Researcher: The target is a bacterial DUF1499 domain-containing protein.

Target sequence: MVSEAPGKLTPCPDTPNCVSSLAGDKNHFIEPISYEGEKAVAQHELLGVLNSFNRVRIVEIEEDYIHAEFVSFIFRFVDDVEFYFDNAKKLIQVRSASRTGYSDLGVNRRRIEEIRKQFDQKEQPS

Starting minibinder: NNMKELIKQMLILMSKMSEPLRTFFISTIKEIKKEAKSDEELYNMLKEMVEEFAIAVIQLEEAKNQ

Modeller: All structures and outcomes here are predicted, and none is measured.

Researcher: What happens with Glu48 to Arg and Glu52 to Pro, in the binder's third helix?

Modeller: Predicted binding is far weaker, and the binder has no reliable placement. Originally, Glu48 forms a salt bridge with target Arg55, while Glu52 hydrogen-bonds to target Ser72 and the backbone of the Phe73 to Phe75 loop. Arginine probably repels Arg55, and proline cannot supply those bonds and may distort the helix. The starting design remains the parent sequence.

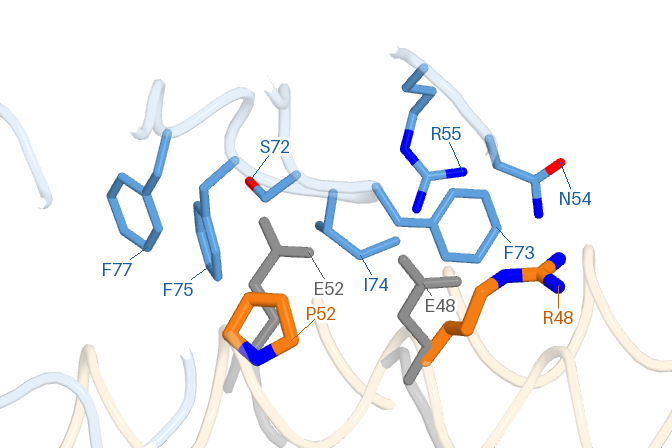
Glu48 to Arg and Glu52 to Pro are overlaid on the parent's pose, with old side chains gray, new ones orange, and target residues, including Arg55 and Ser72, blue. These views use one predicted model apiece and draw its polar contacts as dashes; the description keeps to bonds found in a majority of the models.

Researcher: And Met45 to Tyr with Gln59 to Met, along the same helix?

Modeller: Predicted binding is essentially unchanged, so neither is kept. Tyr45 only grazes target Phe73, which methionine rests against. Met59 still meets target Gly101 and gains Phe77, but both it and binder Glu62 lose hydrogen bonds to target Ser103. Those bonds may be dispensable, or the new packing may compensate.

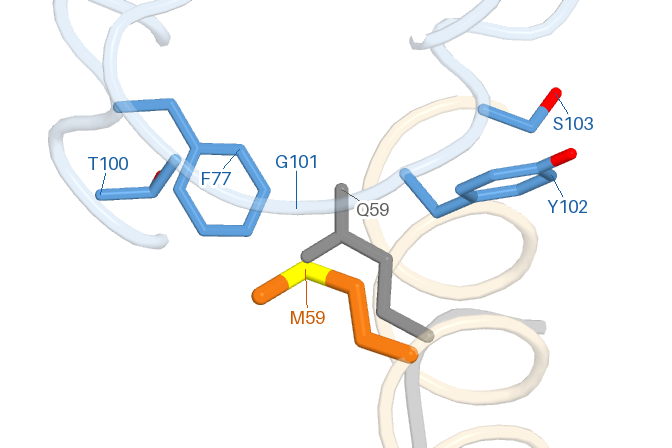
Gln59 to Met is shown with target Phe77, Gly101 and Ser103.

Researcher: How about shortening Glu51 to Asp and Ile58 to Ala?

Modeller: Computed binding stays about level, and the parent sequence stands. The salt bridge from position 51 to target Arg110 disappears, as do the contact from 58 to target Leu105 and Glu62's bond to Ser103. These interactions apparently contribute little.

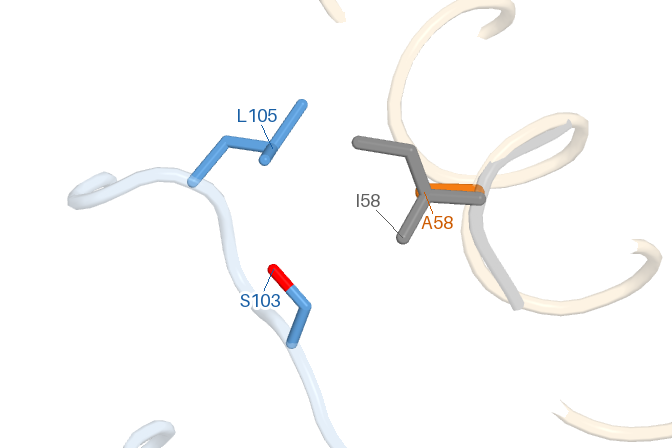
Ile58 to Ala appears beside target Ser103 and Leu105.

Researcher: What comes of Glu51 to Trp with Gln59 to Ser?

Modeller: Predicted affinity holds roughly steady, and neither replacement carries forward. Trp51 trades the salt bridge for contact with target Val107. Ser59 only brushes target Gly101 and Tyr102, and the bonds to Ser103 go again. Both binder positions seem tolerant.

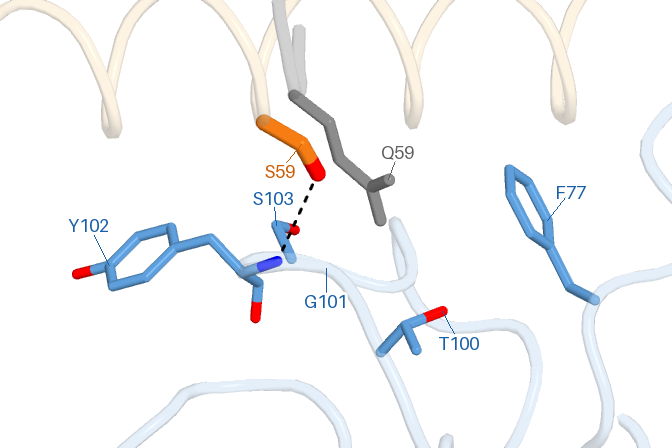
Gln59 to Ser is drawn with target Gly101, Tyr102 and Ser103.

Researcher: What about Phe24 to His, in the binder's second helix, with Glu52 to Gly?

Modeller: Computed binding goes down sharply, with no dependable complex predicted. In the parent, Phe24 lies against target Ile74 and Phe75. Histidine is a more polar partner for that greasy pair, while glycine removes the carboxylate that holds the loop backbone. Either could be responsible.

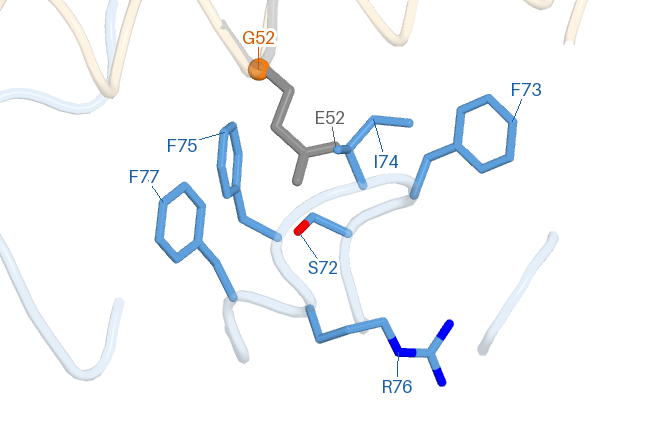
Glu52 to Gly is superimposed on the parent's pose near target Ser72 through Phe77.

Researcher: Suppose the candidate has Phe24 to Leu and Glu48 to Asp.

Modeller: Predicted binding is reduced. Leu24 keeps target Phe75 but loses Ile74, and Asp48 holds neither Arg55 nor Phe73. Binder Leu21 picks up Phe75, while Glu52 stops packing against Phe73. Both replacements keep their general chemistry, which suggests that reach matters.

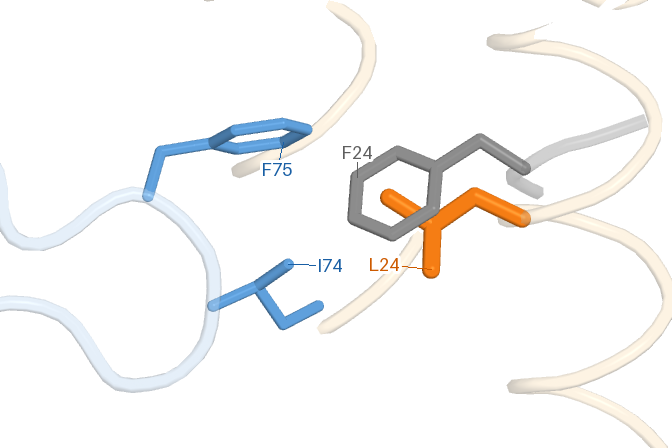
Phe24 to Leu is shown beside target Ile74 and Phe75.

Researcher: And Met49 to Ala with Glu52 to Asp, a turn apart in the third helix?

Modeller: Predicted binding is much stronger, and this candidate becomes the parent sequence. Ala49 contacts target Phe73 as well as methionine's partner, Ile74. Asp52 retains hydrogen bonds to Ser72 and the backbone of Ile74 and Phe75, losing Phe73 but touching Phe77. Binder Gln59 also gains Phe77 and gives up its bond to the Ser103 backbone. Shorter side chains may let the target loop sit closer while keeping a carboxylate against it, though neither replacement can be credited alone.

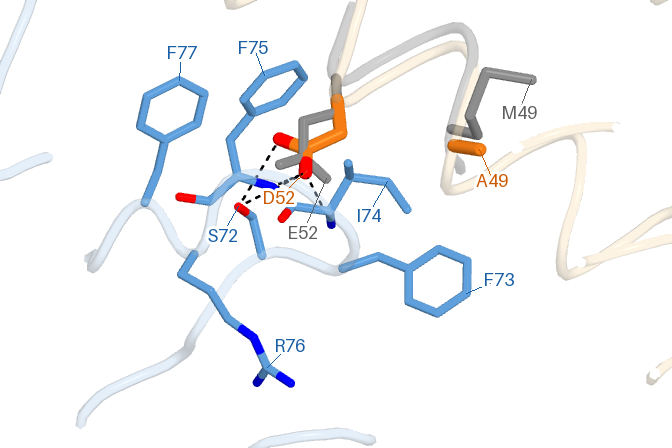
Met49 to Ala and Glu52 to Asp appear with target Ser72 through Phe77.

Researcher: From that parent, what do Glu48 to Leu and Ile58 to Leu do?

Modeller: Predicted affinity falls. Leu48 still touches target Phe73 but cannot pair with Arg55. Leu58 keeps target Leu105, and Glu62 loses a bond to Ser103. Since earlier candidates shed that bond at little cost, the missing salt bridge is the likelier cause.

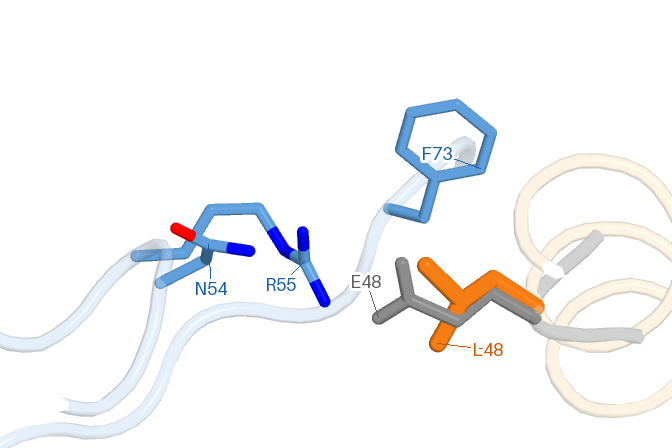
Glu48 to Leu is drawn with target Asn54, Arg55 and Phe73.

Researcher: How does Asp52 to Leu fare alongside Gln59 to Met?

Modeller: The pair is predicted to diminish binding greatly, leaving the binder's position uncertain. Leucine resembles aspartate in size but cannot accept hydrogen bonds from the target loop. Gln59 contacts target Phe77 and Gly101, yet methionine there is tolerated in an earlier candidate, so suspicion falls on position 52.

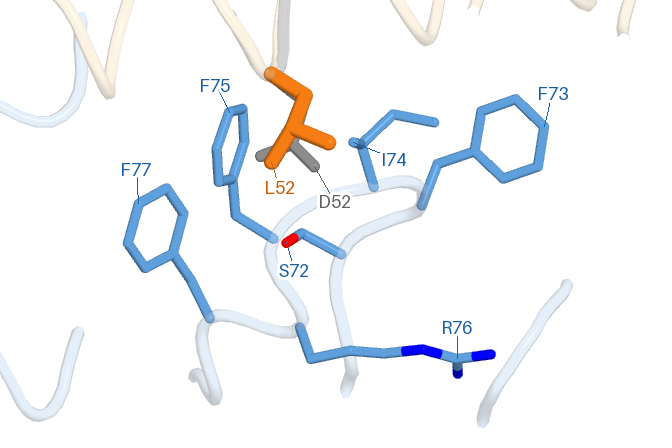
Asp52 to Leu is laid over the parent's pose beside target Ser72 through Phe77.

Researcher: What about Phe53 to Glu and Glu62 to Ser?

Modeller: Predicted binding is much weaker, and no trustworthy arrangement emerges. The parent's Phe53 covers target Ile74 and Phe75, where burying a charge is probably costly. Serine may also be too short for Glu62's hydrogen bonds to target Tyr102 and Ser103.

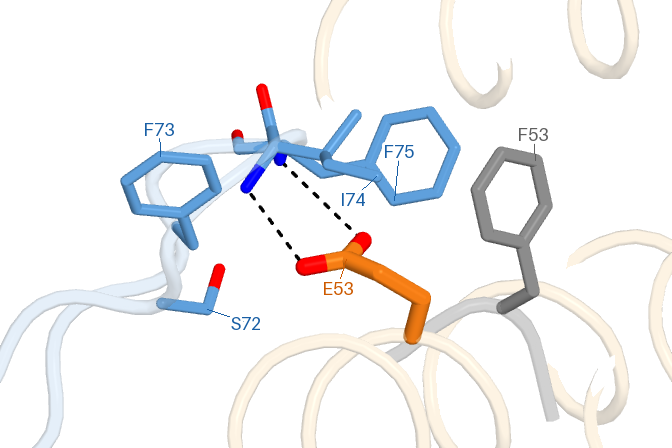
Phe53 to Glu is shown with target Ser72 through Phe75.

Researcher: And Phe24 to Ile with Phe53 to Leu?

Modeller: Predicted affinity falls steeply. Each phenylalanine contacts both Ile74 and Phe75 on the target, whereas Ile24 merely skims Ile74 and Leu53 keeps only Phe75. Binder Phe25 now reaches Ile74, evidently without making up the loss. This patch seems to need the broad surface of at least one of the original rings.

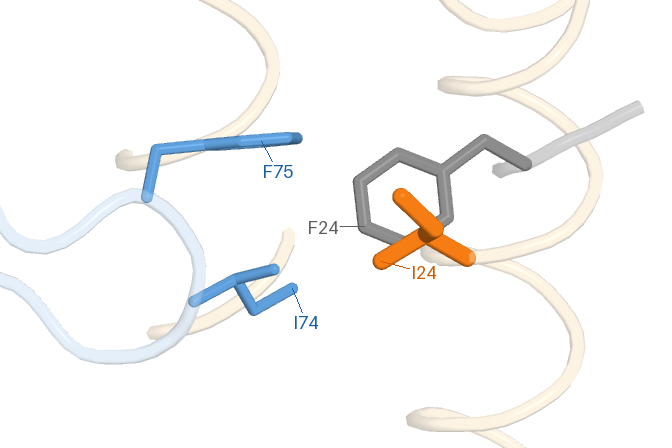
Phe24 to Ile appears next to target Ile74 and Phe75.

Researcher: What follows from Ala49 to Pro and Ala54 to Thr?

Modeller: Computed binding goes down a long way. Pro49 retains target Phe73 and Ile74, and Thr54 firms up a faint contact with Leu105. However, binder Thr28 loses Ile74 and Met45 loses Phe73. Proline may bend the third helix and disturb the surrounding fit.

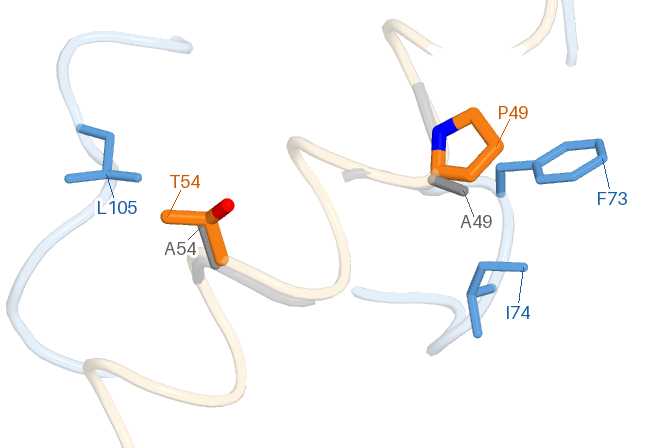
Ala49 to Pro and Ala54 to Thr are drawn with target Phe73, Ile74 and Leu105.

Researcher: How about Ala56 to Met with Ile58 to Val?

Modeller: Predicted binding is improved, and both enter the parent sequence. Alanine touches only target Phe75, while Met56 spans Phe75 and Phe77, the latter no longer meeting binder Gln59. Val58 preserves the Leu105 contact. Methionine plausibly fills space between the two rings, although its effect is not isolated from valine's.

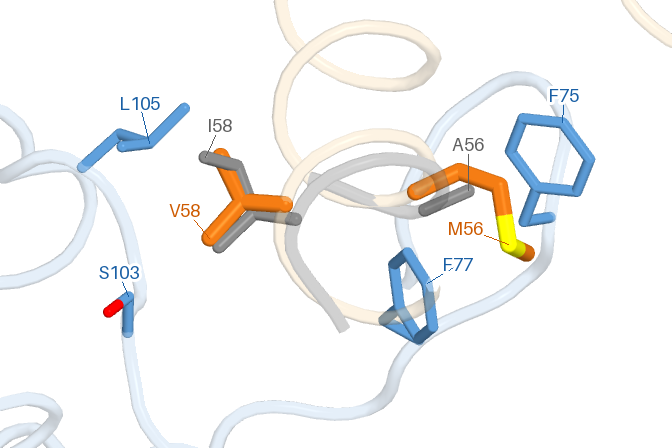
Ala56 to Met and Ile58 to Val are shown with target Phe75, Phe77 and Leu105.

Researcher: On that background, what do Glu48 to Pro and Ala54 to Val give?

Modeller: Predicted binding is greatly reduced. Pro48 keeps target Phe73 but loses Arg55, and Val54, like alanine, hardly reaches Leu105. Binder Ile32 and Met45 let go of Phe73, and Glu51 parts from Arg110. Such scattered losses suggest that proline disturbs the helix.

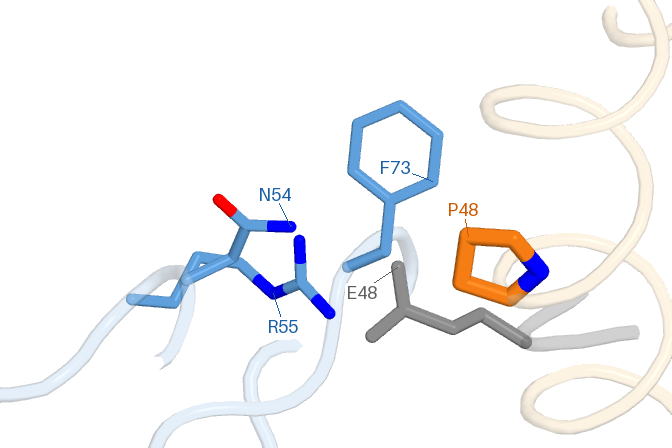
Glu48 to Pro appears with target Asn54, Arg55 and Phe73.

Researcher: And Ala49 to Phe with Asp52 to Ser?

Modeller: Predicted affinity falls sharply, and the binder finds no convincing position. Phenylalanine may crowd target Phe73 and Ile74 where alanine fits, and serine probably cannot reproduce aspartate's hydrogen bonds to the loop.

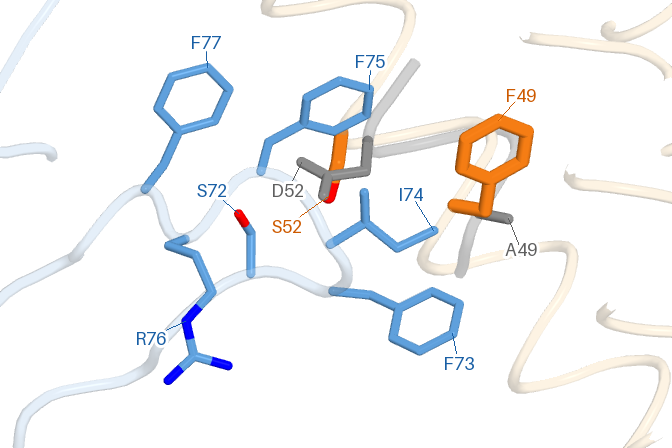
Ala49 to Phe and Asp52 to Ser are drawn beside target Ser72 through Phe77.

Researcher: What happens with Ile55 to Asn and Val58 to Ala?

Modeller: This candidate's predicted binding is far weaker. Ile55 nestles among target Phe77, Asp104, Leu105 and Val107, of which asparagine keeps only Phe77. Ala58 loses Leu105, and Glu62 its bond to Ser103. Alanine at 58 is tolerated earlier, so the likelier problem is polar Asn55 in a mostly hydrophobic site.

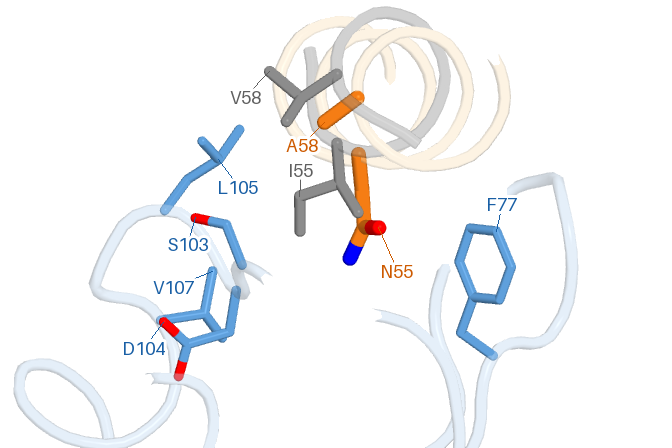
Ile55 to Asn and Val58 to Ala appear with target Phe77, Asp104, Leu105 and Val107.

Researcher: What about Glu48 to Met with Asp52 to Tyr?

Modeller: Together they are predicted to diminish binding severely, with no reliable docking, so the parent sequence stays. The carboxylates serving target Arg55 and the loop backbone both vanish, and tyrosine may be too bulky for aspartate's place.

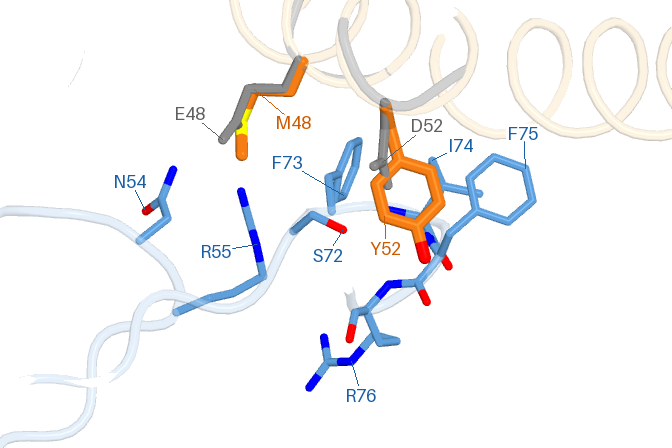
Glu48 to Met and Asp52 to Tyr are overlaid on the parent's pose near target Arg55 and Ser72 through Arg76.

Researcher: Which design comes out best overall?

Modeller: The one carrying Met49 to Ala, Glu52 to Asp, Ala56 to Met and Ile58 to Val. Its predicted binding is far stronger than the starting design's, and its interface is modelled with confidence.

Final sequence: NNMKELIKQMLILMSKMSEPLRTFFISTIKEIKKEAKSDEELYNMLKEAVEDFAIMVVQLEEAKNQ

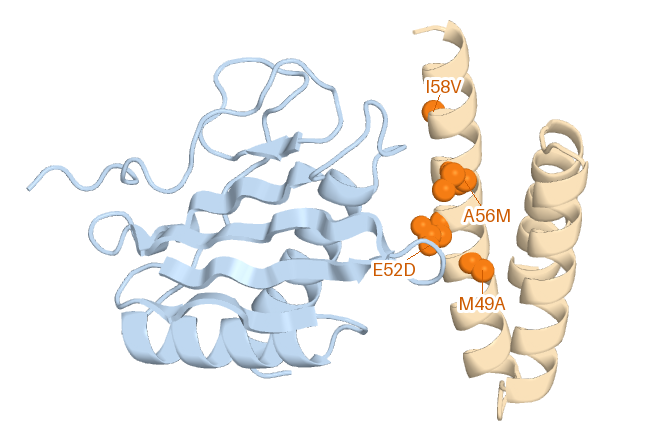
The whole final complex shows the target in pale blue and the binder in pale orange, with side chains that differ from the start as orange spheres.

Researcher: So what does this target want from a binder?

Modeller: The predictions favor a carboxylate surrounded by hydrophobic side chains, though paired replacements make individual roles inferences. Binder position 52 supplies that carboxylate to target Ser72 and the Phe73 to Phe75 backbone, best as aspartate with a small alanine at 49. Around it, they favor phenylalanines at 24 and 53 against target Ile74 and Phe75, methionine at 56 across Phe75 and Phe77, isoleucine at 55 toward Leu105, and glutamate at 48, long enough to reach Arg55.

Binder positions 45, 51, 58 and 59 look more forgiving. The predictions argue against removing the acid at 52, shortening or neutralizing Glu48, shrinking both aromatic rings, putting polar groups at 53 or 55, and placing proline within the third helix.